# Recognition of a heavy-metal-associated domain by a nanobody

A protein surface made of a helix, a short loop and a neighbouring strand poses a mixed chemical problem. Where its side chains are small, a partner has little hydrophobic bulk to grip, and any backbone polar groups it covers need hydrogen bonds to replace those made with water. The heavy-metal-associated domain-containing protein from Pseudomonadota presented such a site to a nanobody (VHH).

Target sequence: MEQVTIKVGGMSCQGCVKGVTAALGAVAGVTTVSVDLGAGEARVDFDPTQVTPAALNQAVEDAGFEAG

Starting nanobody: QGQLVESGGGLVQPGGSLRLSCADAGDISTWMFMAWYRQAPGKERELVAGIDIDFGTNYADFVKGRFTISRDNAKSTLYLQMNSLKPEDTAMYYCARMSGIGDNRARKYWGQGTRVTVSA

Structure prediction before any mutation:
Amino acid sequence: MEQVTIKVGGMSCQGCVKGVTAALGAVAGVTTVSVDLGAGEARVDFDPTQVTPAALNQAVEDAGFEAG
Amino acid sequence: QGQLVESGGGLVQPGGSLRLSCADAGDISTWMFMAWYRQAPGKERELVAGIDIDFGTNYADFVKGRFTISRDNAKSTLYLQMNSLKPEDTAMYYCARMSGIGDNRARKYWGQGTRVTVSA
């Protein structure tokens, strides 16, 4: 189990928090998502044997936010 | 026990239909989305379909309009209607729920799965 912090651009409201949480949570290897709207960050607990940080970044971008 | 229990799996011929159900007896007041995943033998678990609290849906590309996800909040049940089933849809199907647990955190919870076999 590993943790990564992803900078998420484009989050402007609590509805965006839900969208980012859903996008990251949809990735099968993710267990916990914590979104800090004020800091523009998502902290993700994940199983590195199932998913990579690059795949998490891609999930954020696929949802319409900037990962980075 | 805040448990997810899948049912509705079985053996079906190619072209057939199945409707999967996921009973969600947990605390649904904090759920953020639910989804169906599948895992074929020797393969990684993959997303099939998801639905959020606003009933927005998304589907994996391989679904191609054959499956429909829905949720009945009054019955606390998530559904997956699967039509035009193909042998490659053979897998263990899992329900999952992503729910808030405080402090801006959300956690994913898994059911135990229901088996779908598509074969003559």

All structures here were computed, and every judgement of binding came from prediction rather than measurement. Residues are numbered sequentially along each chain, not by an antibody convention.

In the starting model, binder residues M32, F33 and Y37 lay along the target helix, and binder D54 formed a salt bridge with target K18. From the binder's CDR3, M98 reached both helix and strand, while N104, A106 and K108 made backbone hydrogen bonds with target V35, V33 and T31, respectively. Each mutant was made from, and compared with, the working design, meaning the best sequence up to that point.

## 1. R105H

The predicted effect of R105H was negative, and the starting sequence remained the working design. In CDR3, R105 had rested against T32 and S34 of the target strand, whereas the histidine mutant could not be placed with confidence. A short, rigid ring may lie along this strand less easily than a long, flexible chain.

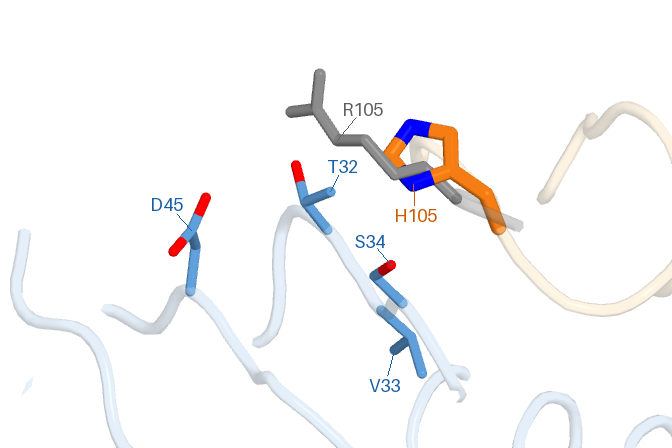
R105H is shown with the old side chain in gray, the new one in orange and target T32, V33, S34 and D45 in blue. Dashes in these pictures mark polar contacts in a single prediction; some don't hold up in repeat predictions, and the text doesn't count them.

## 2. M32I

Substitution M32I in CDR1 had a positive predicted effect and was carried forward. Methionine had touched K18 and T21 of the target helix, and isoleucine settled against A22 instead. Binder K108 also gained a hydrogen bond to the backbone of target A28. A compact, branched side chain plausibly suited the shallow surface around an alanine and allowed a small adjustment of the wider interface.

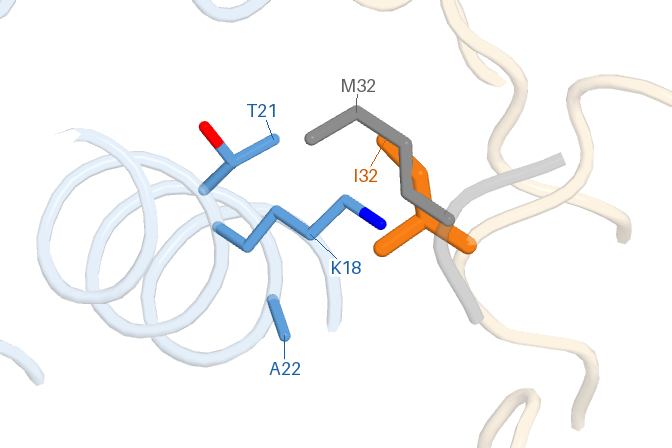
M32I appears beside target K18, T21 and A22.

## 3. K108F

For K108F the predicted effect was strongly negative, so lysine stayed. K108 had donated hydrogen bonds to the backbone of target G25, V27, A28 and V30, where the helix runs out into the loop. No reliable arrangement of the complex emerged with phenylalanine. Carbonyl oxygens left exposed at the end of a helix are natural partners for an ammonium group, and a phenyl ring has no donor to offer them.

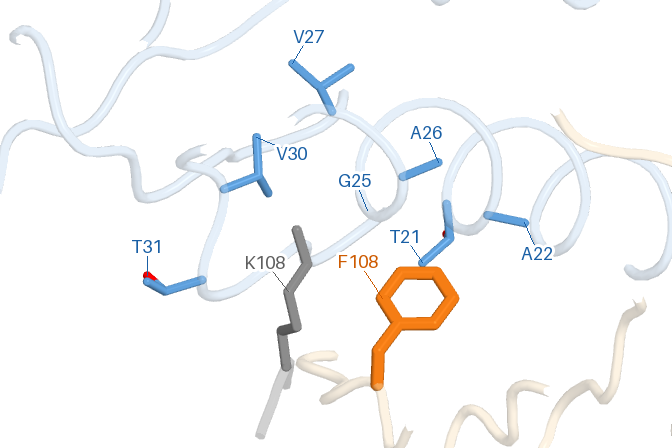
K108F is drawn with nearby target residues, including G25, V27, V30 and T31.

## 4. W31L

W31L gave a positive predicted effect and joined M32I in the working design. Neither tryptophan nor leucine at this CDR1 position kept a steady contact with the target, so the contacts did not explain the gain. An influence on the shape of the binder loop was one possibility.

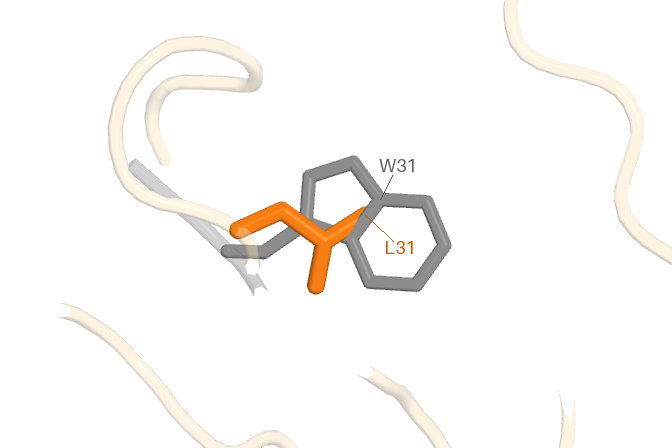
W31L is shown with no target residue close enough to be drawn.

## 5. F33A

The predicted effect was negative for F33A, which was set aside. The CDR1 phenylalanine had covered target A22, G25 and A26, but alanine reached only A22. Binder Y37 gained a hydrogen bond to the backbone of target G25, and binder K108 came to rest against the same residue, without making up the difference. These small helix residues leave a flat patch, which an aromatic ring probably covered better than a methyl group could.

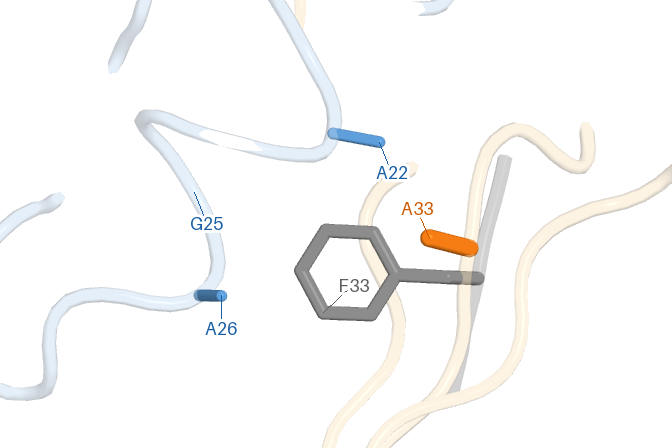
F33A is seen against target A22, G25 and A26.

## 6. R107S

R107S was not retained, its predicted effect being strongly negative. This CDR3 arginine had only grazed target T31 and T32, yet the serine mutant yielded no dependable model of the complex. Such light contacts did not account for so large a loss. Arginine may have supported the conformation of CDR3, or its charge may have complemented a target that is acidic overall.

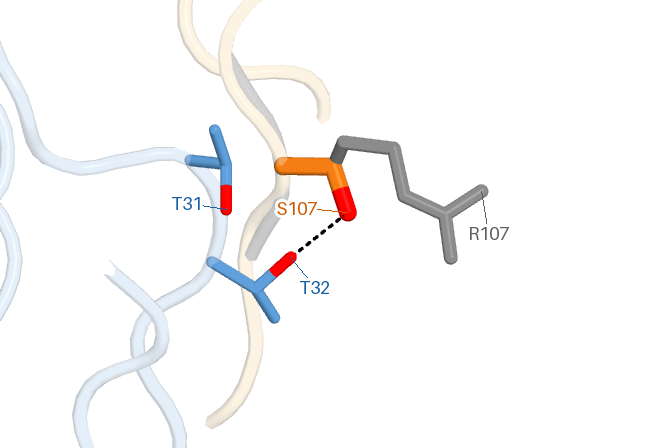
R107S is shown near target T31 and T32.

## 7. F33W

Enlarging the aromatic ring through F33W had a negative predicted effect, and phenylalanine was kept. Tryptophan met the same target residues, A22, G25 and A26, and binder W110 gained a contact with target A28. The contacts alone therefore gave no reason for the decline. Taken with F33A, the result suggested a preference for a particular size and shape, which the larger indole matched less well.

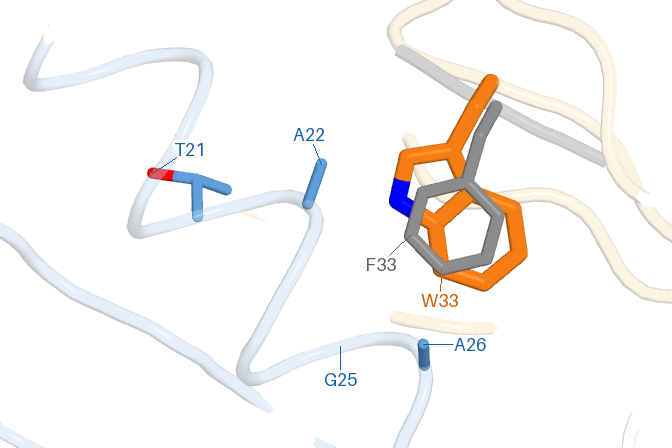
F33W appears with target T21, A22, G25 and A26.

## 8. G100W

With G100W the predicted effect was positive, and the working design became W31L/M32I/G100W. Glycine at this CDR3 position had made no lasting contact, whereas tryptophan lay against K18 and T21 of the target helix. Binder N104 also gained packing against target V17 and V35.

The methylene groups of lysine and the methyl group of threonine offer nonpolar surface to a broad ring, and covering it probably contributed to the gain. These were the same target residues that binder position 32 had ceased to touch on becoming isoleucine.

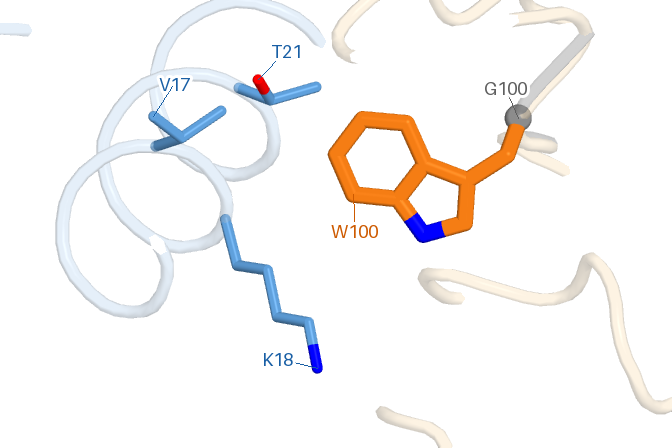
G100W is drawn alongside target V17, K18 and T21.

## 9. A106I

A strongly negative predicted effect followed from A106I, and alanine remained. Binder A106 had paired with target V33 through a hydrogen bond between their backbones, but the isoleucine mutant had no well-defined position on the target. Such pairing requires the chains to approach closely, and a bulky side chain may have held them apart.

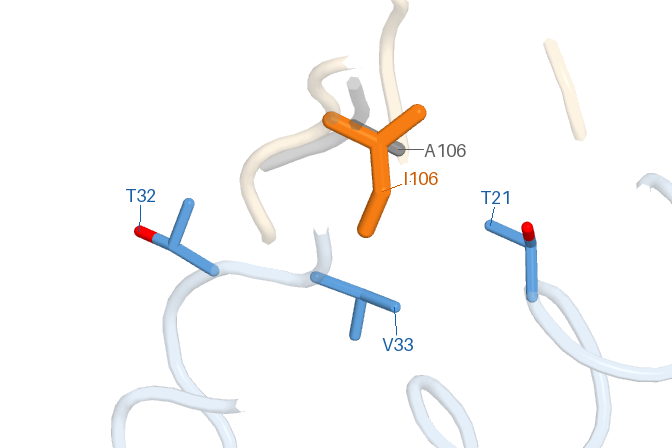
A106I is shown with target T21, T32 and V33.

## 10. F55G

F55G was essentially neutral in its predicted effect and was not adopted. Neither residue at this CDR2 position engaged the target consistently. The contrast with binder F33 suggested that the value of an aromatic ring depended on its having a target surface to cover.

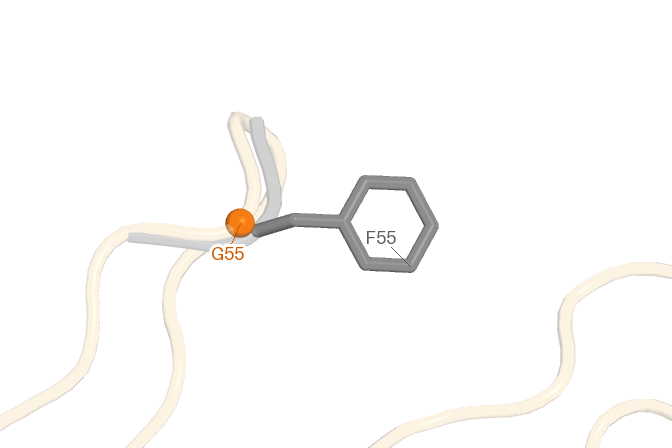
F55G is pictured without target residues, none lying near enough to be drawn.

## 11. M98L

The predicted effect of M98L was also neutral, leaving methionine in place. In the working design, M98 of CDR3 touched target G25 in the helix and V33 in the strand. Leucine kept the contact with G25 and exchanged V33 for target T21. One nonpolar contact apparently stood in for another, so either side chain could serve.

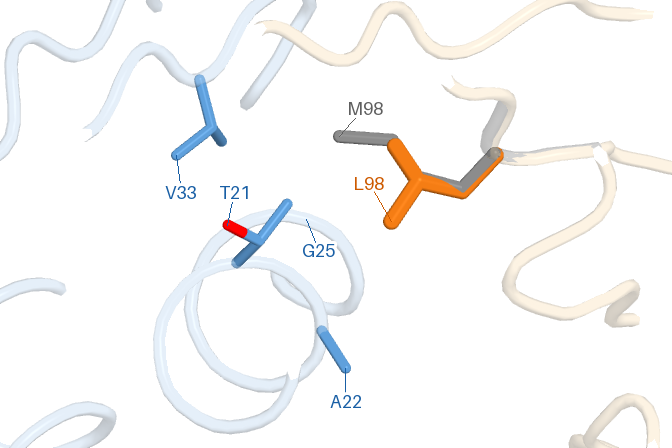
M98L is seen among target T21, A22, G25 and V33.

## 12. K108N

K108N produced a negative predicted effect and was dropped. Asparagine preserved the hydrogen bonds to the backbone of target G25 and V30, along with the main-chain pairing to T31, but lost those to V27 and A28. It added packing against target T31, and binder M98 regained target T21. The shorter, uncharged amide seemed able to satisfy only part of the carbonyl cluster.

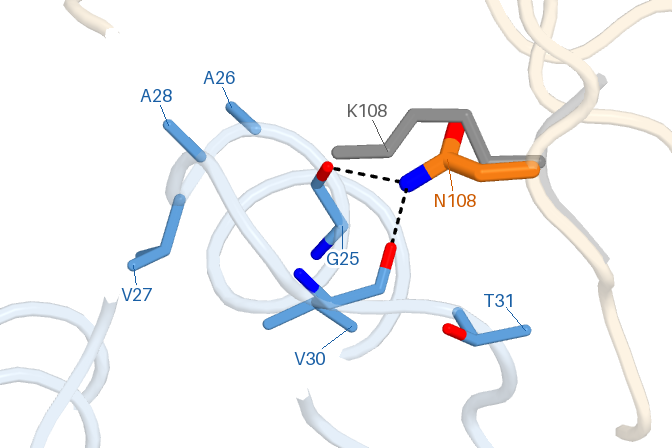
K108N is shown with target G25, A26, V27, A28, V30 and T31.

## 13. K108Y

The predicted effect of K108Y was strongly negative, and the working design was unchanged. Where lysine had bonded to the backbone in and around the target loop, tyrosine left the placement of the nanobody uncertain. Its hydroxyl can donate a hydrogen bond, but an uncharged donor at the tip of a rigid ring was probably a poor replacement for the ammonium group.

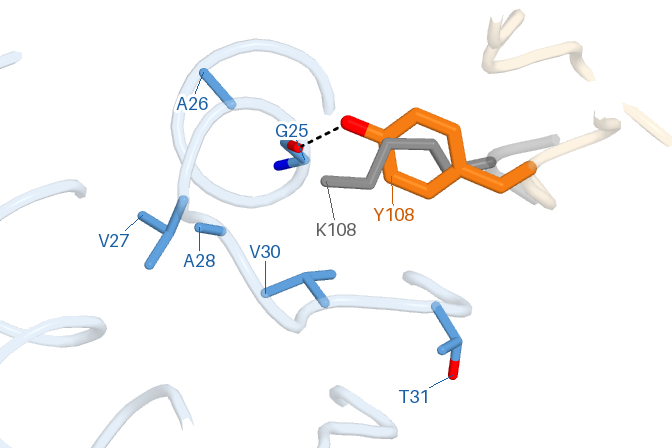
K108Y appears near target residues including G25, V27, A28 and V30.

## 14. A106V

Alanine was again retained after A106V, whose predicted effect was strongly negative. The mutant gave no trustworthy complex in which to assess the former backbone bond to target V33. Valine is smaller than isoleucine, but both branch at the β-carbon. Although both generally favor strand conformations, bulk so near the main chain appeared to be poorly accommodated here.

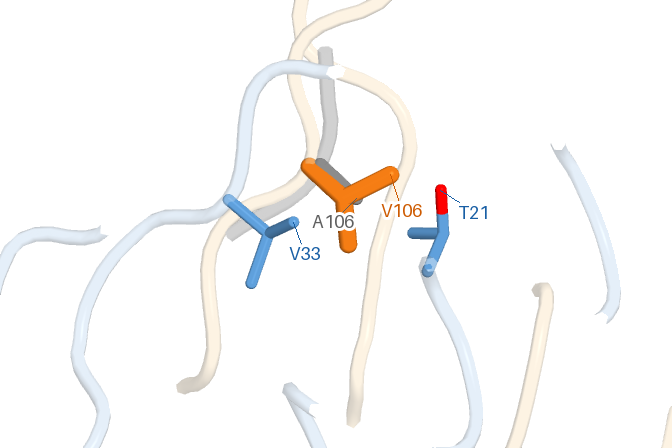
A106V is drawn beside target T21 and V33.

## 15. K108R

Substitution K108R preserved the charge, but its predicted effect was strongly negative and it was not kept. Arginine still bonded to the backbone of target G25, V27 and A28, and it both paired with and leaned against T31. The bond to target V30 disappeared, as did the contact between binder R105 and target S34.

Positive charge alone was evidently insufficient. The broad, planar guanidinium group may have fitted the carbonyl cluster less well than a compact ammonium group and disturbed the adjoining stretch of CDR3.

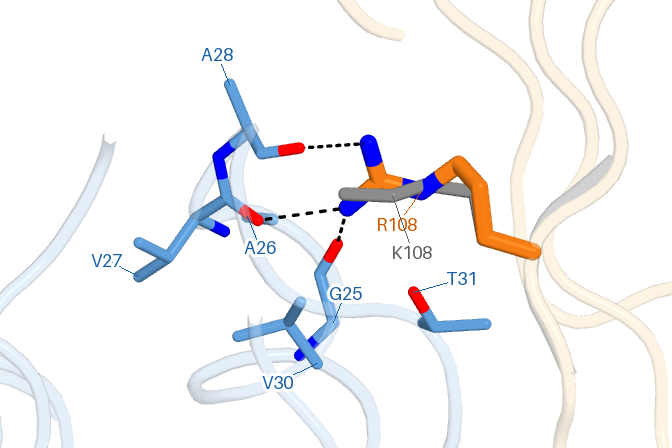
K108R is pictured with target G25, A26, V27, A28, V30 and T31.

## 16. K108W

For K108W, too, the predicted effect was strongly negative, and lysine stayed. The defined hydrogen bonds around the target loop gave way to a complex too uncertain to interpret. As with phenylalanine and tyrosine, the likely difficulty was a large, uncharged ring in a confined polar site.

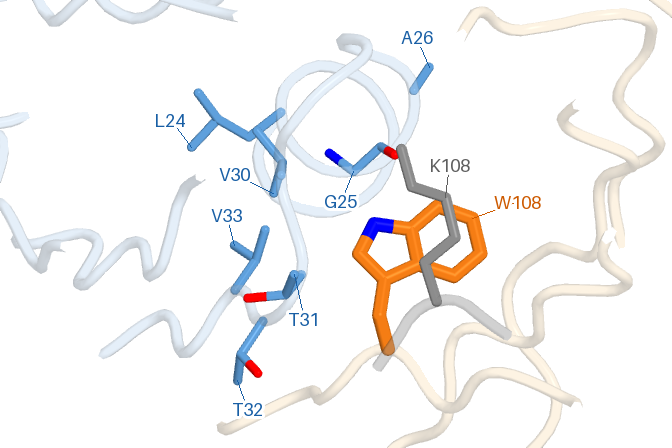
K108W is shown among target residues including L24, G25, V30, T31 and V33.

## 17. R105M

R105M had a neutral predicted effect, and arginine remained in the working design. Methionine kept the contact with target S34 while giving up T32. Since methionine was tolerated and histidine was not, length and flexibility appeared to matter more here than charge.

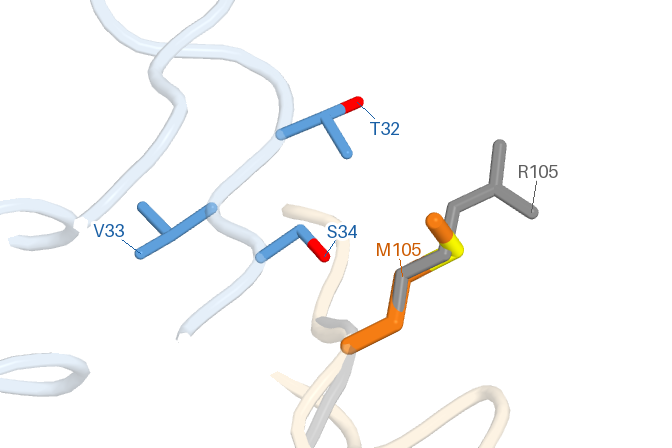
R105M appears beside target T32, V33 and S34.

## The resulting design

The best design overall was W31L/M32I/G100W. Its predicted binding was far better than that of the starting nanobody, although the modelled interface carried only moderate confidence.

Final sequence: QGQLVESGGGLVQPGGSLRLSCADAGDISTLIFMAWYRQAPGKERELVAGIDIDFGTNYADFVKGRFTISRDNAKSTLYLQMNSLKPEDTAMYYCARMSWIGDNRARKYWGQGTRVTVSA

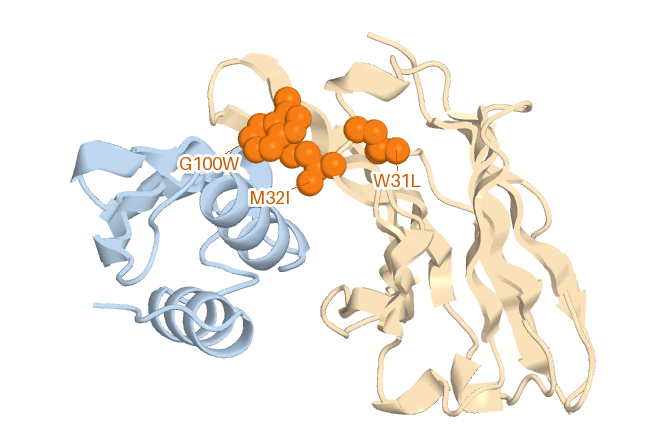
The whole final complex is shown with the target in pale blue, the binder in pale orange and the side chains that differ from the start as orange spheres.

## What the target asked of a binder

The predictions favored a CDR3 that paired with the target strand through the backbones of N104, A106 and K108. Lysine at binder position 108 outperformed every alternative tried, probably by placing a compact charge among the carbonyls at the helix end. Binder position 106 favored a small side chain, 105 a long, flexible one, and 107 arginine over serine, despite its slight contact.

Along the target helix, the predictions favored nonpolar binder side chains matched to the local surface: isoleucine at 32, phenylalanine at 33, methionine or leucine at 98, and tryptophan at 100. Framework Y37, which was never varied, added a hydrogen bond to the backbone of target A26. Away from the contacts, leucine was preferred to tryptophan at binder position 31.

The binder substitutions most strongly disfavored were aromatic residues or arginine at 108, β-branched residues at 106 and serine at 107. Smaller predicted penalties argued against asparagine at 108, histidine at 105, and either alanine or tryptophan at 33.